A minibinder against the Bacillus type IV secretion protein Rhs

Our story began with a phenylalanine. It sat in a loop of the target, the type IV secretion protein Rhs from Bacillus, and two helices of a 77-residue minibinder gathered around it. All the structures and outcomes here were computed, and none was tested in the laboratory.

The target sequence: MPDGSVARTGTNYSGKFQGAHDTSKASIQSRISNLESGGVKGTGNIGKGASGANEFDDILIDSYKNLRKNKEISGQAHHLNQDAAFRDYIPRNDGLSVKLEGNIFKDIDSPHYNAHKSLEDFWNIYRKNGDLAGLKPNLTDYNNALRDSLINVGLSEAQVNKAVSEAIKQQINAGLLADDFVPRIPGRINLPKPKP

The starting binder: NEEEVSEILESTHVSDEQAKELVKILKDFFKKNGLKPPKVDEKYEEDPGVYFVQYVMESYKNPKAREFIKKLLKALQ

The predicted pose of the binder on its target:
């Protein structure tokens, strides 16, 4: 086992020994898909609904690769763990995603546009002219922003809870914990502005 | 194939200065190759990053520009 020695002294947040993330597949944290490190508590997929328009509405969450290919569901695949922020830990094609309507650069006010707009407002807090410029959010901050972005586009509470839960599971599987900083603050996505 | 280029643009990040230079590069490409330049709504000109994205989206409609645009965007990743 290449982990567990002095090199794993918690350096991920203390800054002494970086890169100790998940040095073994059966590593420190719960690995949801492989179960080598335990898992998210098995509450199941709440909201996996056949067709109820109520609190049990289901939402398909799949890898970006699979979801892009799924022509039975309209919309564009939208990463839950935003690719530009997480690509060093979660390959783009593996990133769990949902379908949202709209092209983000053409369809202003579409669900997909609004999800990205919400996330851009979050990132802007930490960018050059933001109130917290020079600081980085942690994953708890990101996950709250993700939750807000999905609420804003009209997903039910059950759907949002499922999506955020799956996003967090994937973060943990990649060796990222709630108190870790986000891997990257992505650059501006340059969304067109709504009409005044 | 607007979906393809928009997926790439979601993770393409440029400064305002870079955006202006990249638009110049694209305009020169169209001119040097005798291609009809894209039409982009003038309202976007006030934000160079947004203008760049819109210019790329419109340029990508021309199949003769697609390989150049893919290479350009890949270099920005």
């Amino acid at each position: 086992m290449p982990d567990g020695s002095v090199a794993r002294t918690g350096t991920n947040y203390s800054g002494k020994f970086q890169g100790a993330h998940d040095t073994s597949k059966a590593s420190i944290q719960s690995r949801i898909s492989n179960l080598e490190s335990g898992g998210v508590k098995g509450t199941g997929n709440i909201g996996k609904g056949a067709s109820g328009a109520n609190e049990f509405d289901d939402i398909l969450i799949d890898s970006y690769k699979n979801l892009r290919k799924n022509k039975e569901i309209s919309g564009q695949a939208h990463h839950l763990n935003q690719d530009a922020a997480f690509r060093d830990y979660i390959p783009r094609n593996d990133g769990l995603s949902v379908k949202l309507e709209g092209n983000i650069f053409k369809d202003i006010d579409s669900p997909h546009y609004n999800a990205h707009k919400s996330l851009e407002d979050f990132w802007n807090i930490y960018r050059k002219n933001g109130d917290l410029a020079g600081l980085k959010p942690n994953l708890t901050d990101y996950n709250n922003a993700l939750r807000d972005s999905l609420i804003n586009v009209g997903l039910s509470e059950a759907q949002v809870n499922k999506a955020v839960s799956e996003a967090i599971k994937q973060q943990i599987n990649a060796g990222l914990l709630a108190d870790d900083f986000v891997p990257r603050i992505p650059g501006r996505i340059n969304l067109p502005k709504p009409k005044p | 194939n607007e979906e393809e280029v928009s997926e790439i643009l979601e993770s393409t990040h440029v400064s305002d200065e870079q955006a202006k230079e990249l638009v110049k590069i694209l305009k020169d490409f169209f001119k040097k190759n005798g291609l009809k330049p894209p039409k982009v709504d003038e309202k976007y000109e006030e934000d160079p990053g947004v203008y760049f994205v819109q210019y790329v989206m419109e340029s990508y409609k021309n199949p003769k520009a697609r390989e150049f645009i893919k290479k350009l965007l890949k270099a920005l990743q």

That phenylalanine was target F105, and against it lay S6 and L9 from binder helix 1, and V53 and M57 from helix 4. Helix 1 also reached target R68 and R92, while the binder's loops and helices 2 to 4 met a target loop spanning G187 to P192. Each mutant was made from the best design so far, initially this starting binder.

Mutant 1. E3N in helix 1 came with V53I and Q54A in helix 4. Binder E3 had rested against target Q76, V53 had touched target F105, and Q54 had hydrogen-bonded to the F105 backbone. Computed binding went down sharply. N3 bonded to target Q76 and N103, and I53 stayed on F105, but A54 had no lasting partner. The missing backbone bond was a plausible cause, although the three effects could not be separated.

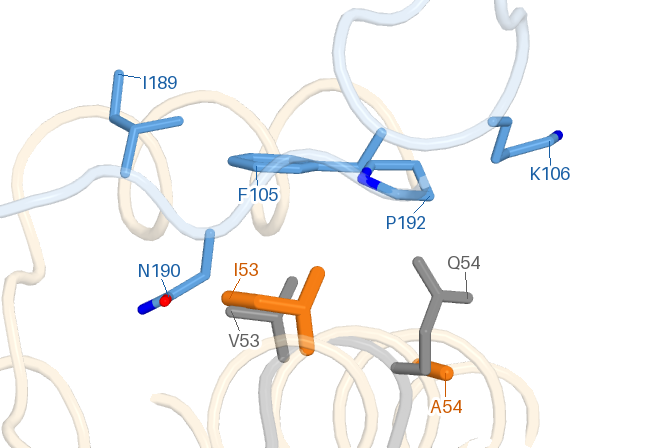
V53I and Q54A near target F105 and K106, with old side chains in gray, new ones in orange and target residues in blue. Dashes in these pictures mark polar contacts in a single prediction; the description keeps to bonds found in a majority of the models.

Mutant 2. E10L replaced a helix 1 glutamate that lay against target I104 and I189. The substitution was predicted to destabilize the complex severely, and the binder could no longer be placed reliably. Leucine might seem a natural partner for two isoleucines, but target H112 and H116 were also nearby, so the site may have needed a polar tip.

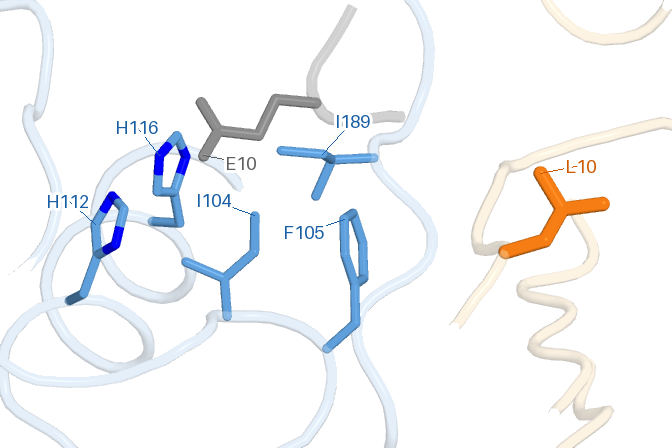
E10L among target I104, H112, H116 and I189.

Mutant 3. V50A shortened a helix 4 side chain that leaned on target N190 and P192. The modelled interface deteriorated. Alanine only grazed target N190, L191 and P192, and binder D16 lost its salt bridge to target R188. Valine's branches had probably filled space against this loop that a lone methyl group could not.

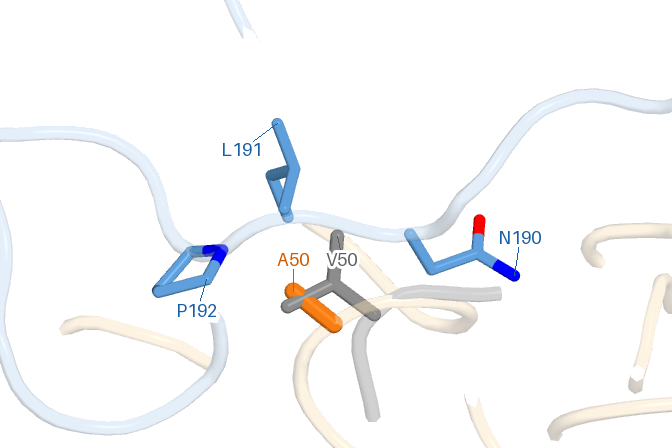
V50A beside target N190, L191 and P192.

Mutant 4. Next came D47S, V50S and Q54Y. Binder loop residue D47 had paired with target R188, V50 had touched target N190 and P192, and Q54 had held the backbone of target F105. Computed binding fell steeply, leaving no dependable arrangement to inspect. Disturbing a salt bridge, a nonpolar contact and a hydrogen bond at once may have been too much.

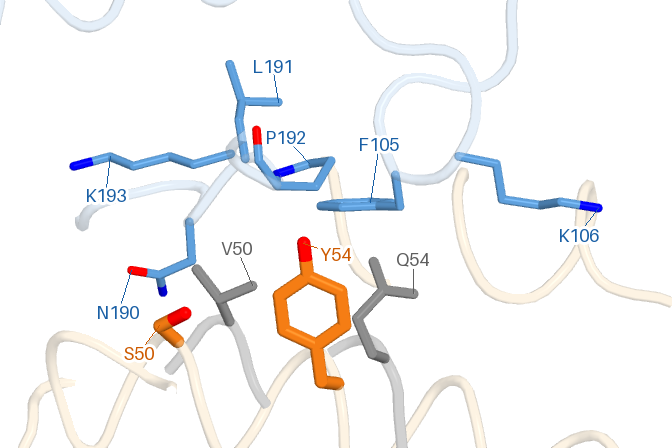
V50S and Q54Y with target F105, K106, N190 and P192.

Mutant 5. M57Y put an aromatic ring in helix 4, where methionine had lain across target F105 and K106. This was predicted to destabilize the complex. Tyrosine kept both partners, but binder E3, S6 and Y44 lost their packing against target Q76, F105 and P192, respectively, while binder S11 gained a hydrogen bond to target D83. The rigid ring perhaps fitted less easily than flexible methionine.

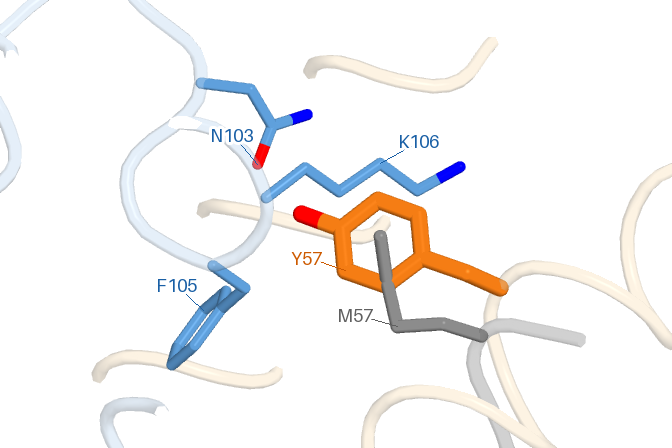
M57Y next to target N103, F105 and K106.

Mutant 6. Y44R in helix 3 was combined with G49P and E58R in helix 4. Y44 had rested on target P192, G49 had brushed target N190, and E58 had formed a salt bridge with target K106. The modelled interface deteriorated badly, and the binder's position became uncertain. Each substitution offered a possible reason: a lost ring contact, a proline straining the helix, or a positive charge facing lysine.

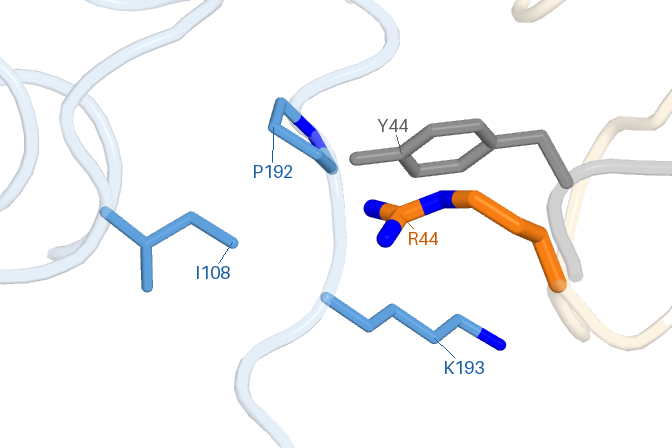
Y44R near target I108, P192 and K193.

Mutant 7. E3N now appeared alone, changing the helix 1 glutamate that touched target Q76. Computed binding stayed about level, and the starting binder remained the best design so far. Asparagine kept the contact and added a hydrogen bond to Q76, while binder E10 reached target F105. The loss in mutant 1 therefore seemed to stem from V53I, Q54A or the combination.

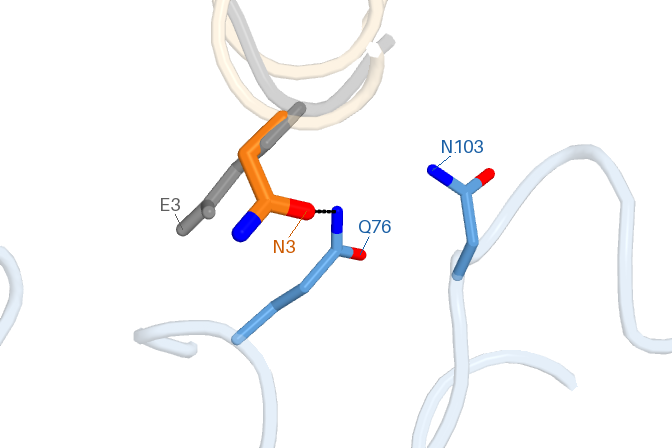
E3N beside target Q76 and N103.

Mutant 8. E7D, V53S and Q54Y altered helices 1 and 4. Binder E7 had made salt bridges with target R68 and R92, while V53 and Q54 had both engaged target F105. The prediction was a strongly destabilized complex, with no trustworthy placement of the binder. Serine would cover a phenyl ring poorly, and tyrosine could hardly copy glutamine's bonding geometry, but no single substitution could be blamed.

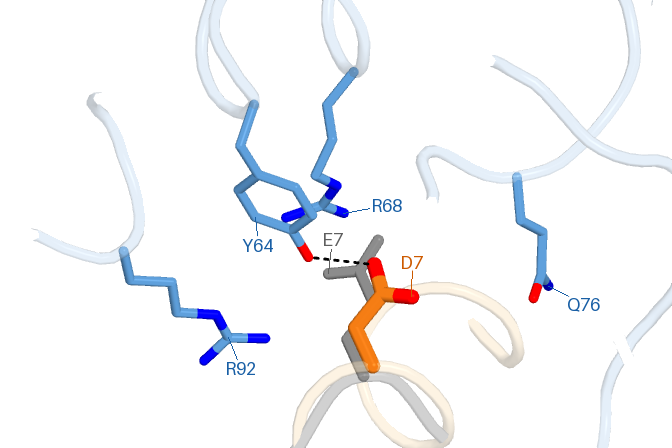
E7D among target Y64, R68, Q76 and R92.

Mutant 9. T12G removed a side chain in the loop after helix 1, where threonine had only skimmed target R188. Computed binding went down. Glycine made no persistent contact, but so small a change at the interface explained little. Its extra flexibility may have loosened the binder's loop.

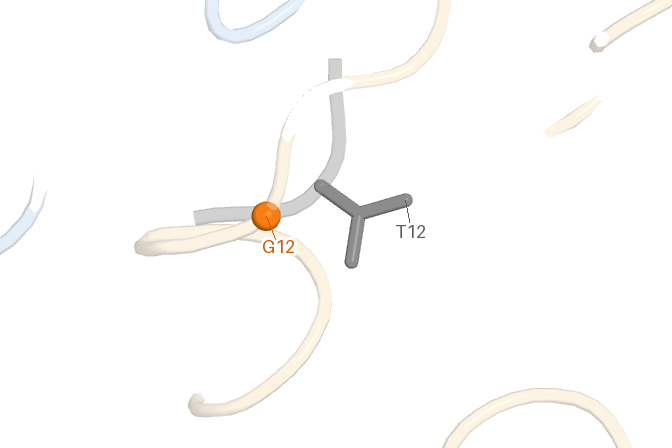
T12G in the binder, with no target residue close enough to be drawn.

Mutant 10. V14Y enlarged a residue in the same loop, one that had scarcely reached target N190. The modelled interface improved, and this mutant became the best design so far. Tyrosine hydrogen-bonded to N190, and binder S11 bonded to target D83, although binder H13 lost its bonds to the backbone of target G187 and R188. The longer, polar-tipped side chain probably bridged a gap that valine could not.

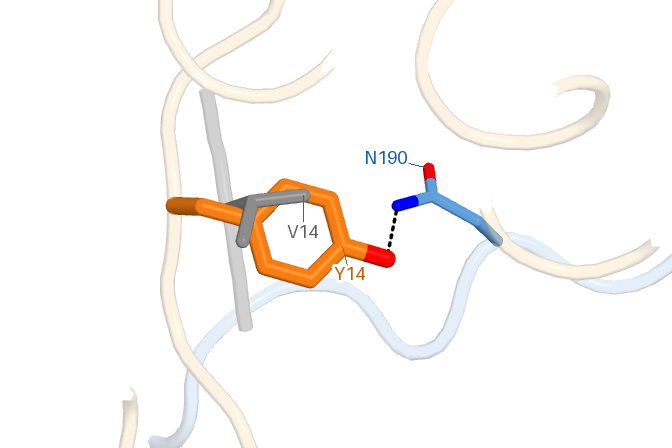
V14Y beside target N190.

Mutant 11. With Y14 retained, E7D and I8N entered helix 1, and K61E entered helix 4. E7 had engaged target Y64, R68 and R92, I8 had grazed R92, and K61 had sat near the like charge of target K106. Computed binding went up, and all three substitutions were carried forward. The binder shifted, D7 kept the same partners, N8 hydrogen-bonded to R92, and binder E2 met target N103. E61 had no steady partner. The new bonds and relief of the lysine repulsion could each have helped, though their shares were unknown.

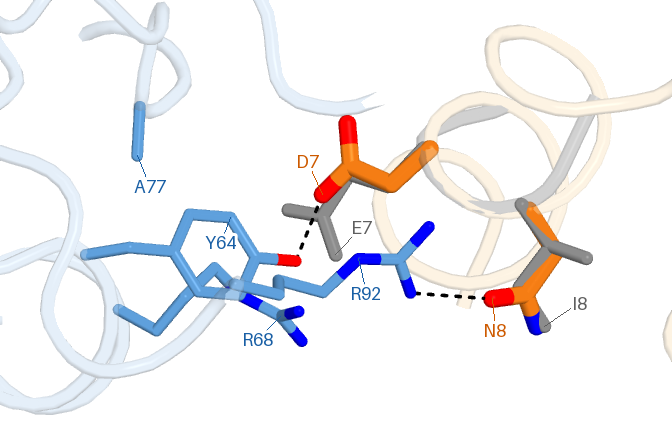
E7D and I8N with target Y64, R68, A77 and R92.

Mutant 12. Y14A came with E21K in helix 2 and E67D in helix 5. Of the old residues, only Y14 had held the target, through N190. Together they were predicted to destabilize the complex greatly. Alanine lost that bond, the binder moved, and its E2 left target N103. Removing tyrosine was the likeliest cause given mutant 10, but it was not isolated here.

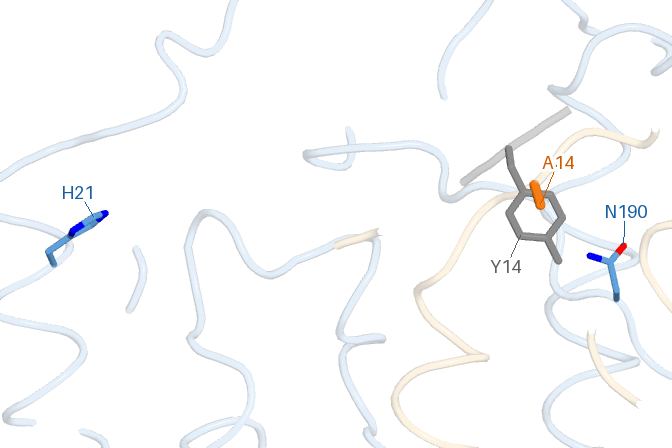
Y14A near target H21 and N190.

Mutant 13. E4K reversed a charge in helix 1, where glutamate had lightly touched target R68. Computed binding dropped a long way. Lysine lay against R68 in a shifted complex, and binder E2 lost target N103, although binder E10 gained target I189. A positive charge beside arginine probably pushed the helix out of its preferred position.

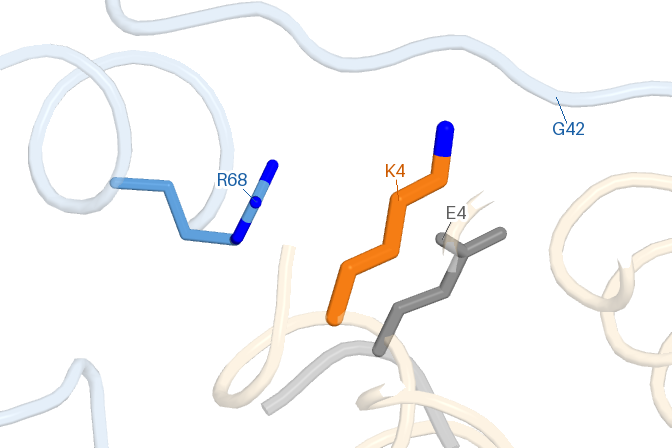
E4K with target G42 and R68.

Mutant 14. A75K added a charge in helix 5, at a position with no regular target contact. The modelled interface was about as good as before, and the substitution was not kept. Lysine found no partner either, which probably explained the tolerance, even though the binder shifted and its S11 lost a hydrogen bond to target R92.

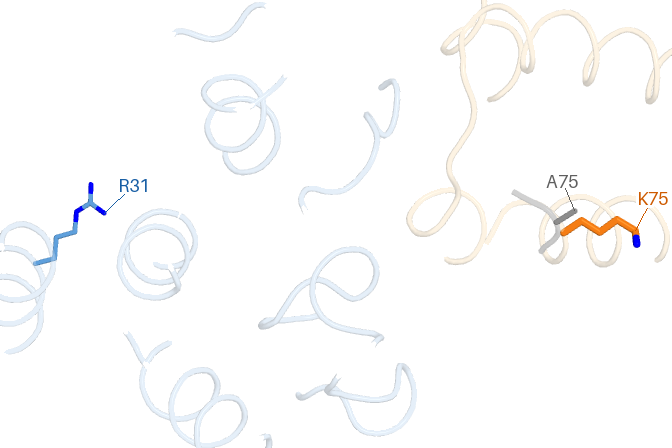
A75K with target R31.

Mutant 15. S11K, H13E and Q18S ran from helix 1 through the loop into helix 2. In the best design so far, S11 hydrogen-bonded to target R92, H13 bonded to the backbone of target G187, and Q18 had no steady partner. The modelled interface deteriorated markedly. E13 kept the G187 bond and paired with target R184, but K11 pressed against R92, and the shifted binder lost the bond from its N8 to that arginine. Repulsion at R92 may have outweighed the gains.

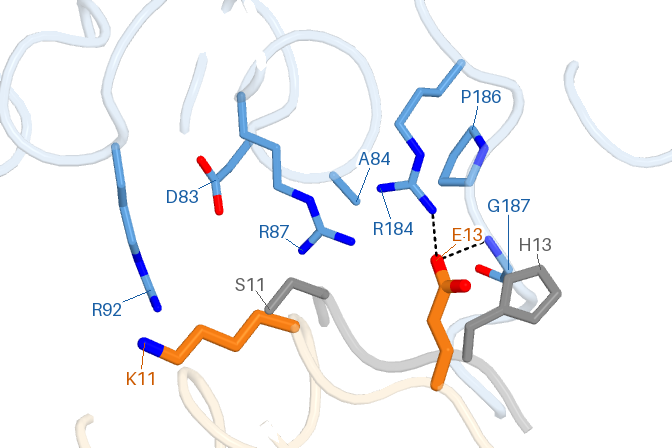
S11K and H13E among target D83, R92, R184 and G187.

Mutant 16. E3S was joined by A75V and L76I, two helix 5 substitutions away from the interface. By this stage binder E3 touched target Q76, formed a salt bridge with target R68 and bonded to the backbone of target A77. Computed binding went down heavily. Serine retained only Q76, and the binder moved, parting its E2 from target N103 despite gains elsewhere. Serine probably lacked the reach and charge that this position had come to use.

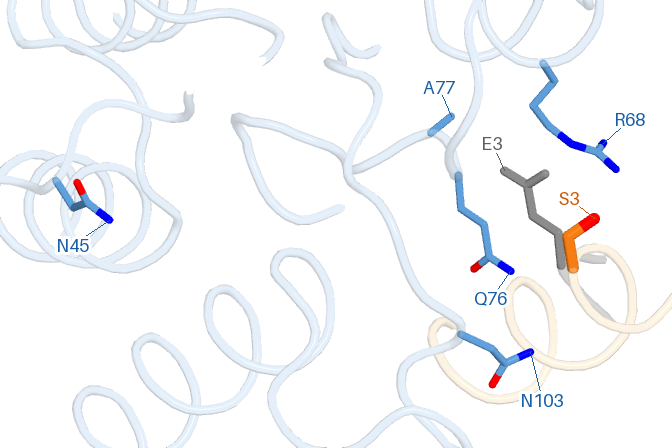
E3S near target R68, Q76, A77 and N103.

Mutant 17. T12S in the loop came with K70E and K71Q in helix 5. Threonine had brushed target G187 and R188, and neither lysine had held the target. A large destabilization of the complex was predicted. Serine still grazed R188, but the binder shifted and its E2 lost target N103. The contacts at the substituted positions did not explain so large an effect.

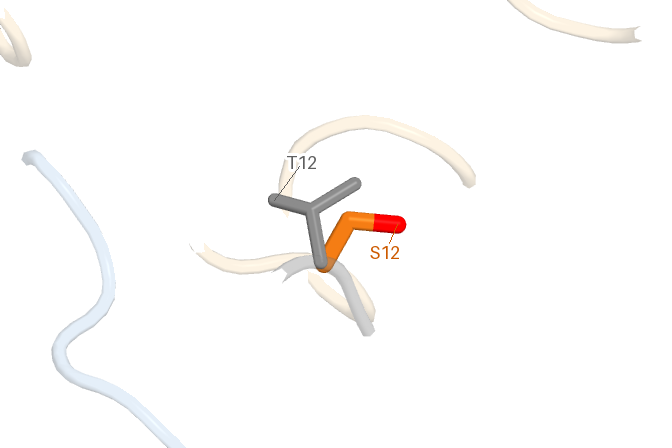
T12S in the binder, with no target residue near enough to be shown.

Mutant 18. H13Y replaced the loop histidine that lay against target G187 and bonded to its backbone. Computed binding fell drastically, and no reliable bound arrangement emerged. Tyrosine may have been too long to sit against the target's backbone and preserve that hydrogen bond.

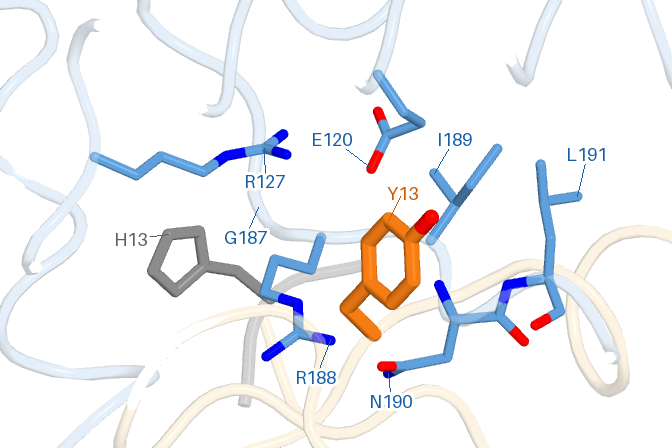
H13Y near target G187, R188, I189 and N190.

The best design overall was mutant 11, carrying E7D, I8N, V14Y and K61E. Its computed binding was far better than that of the starting binder, and its interface was predicted with confidence.

The final sequence: NEEEVSDNLESTHYSDEQAKELVKILKDFFKKNGLKPPKVDEKYEEDPGVYFVQYVMESYENPKAREFIKKLLKALQ

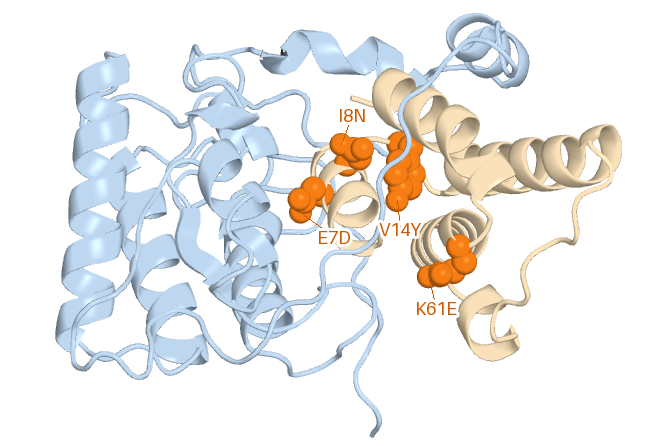
The final complex, with the target in pale blue, the binder in pale orange and the E7D, I8N, V14Y and K61E side chains as orange spheres.

So what did this target want? Around target F105, the predictions favored nonpolar cover from binder L9, V53 and a flexible M57, edged by polar contacts: S6 to target N103, Q54 to the F105 backbone and E58 to target K106. Facing target R68 and R92, they favored acidic or neutral polar side chains on helix 1, namely E3, E4, D7, N8 and S11, with glutamate kept at position 10. Along the target loop from G187 to P192, they favored binder H13, a hydrogen-bonding tyrosine at 14, and packing from Y44 and V50. Several of these preferences rested only on contacts or on grouped substitutions.

The predictions argued against positive charge near the target's R68, R92 and K106, most directly at binder position 4. Single substitutions also warned against leucine at binder position 10, glycine at 12, alanine at 50, and tyrosine at 13 or 57.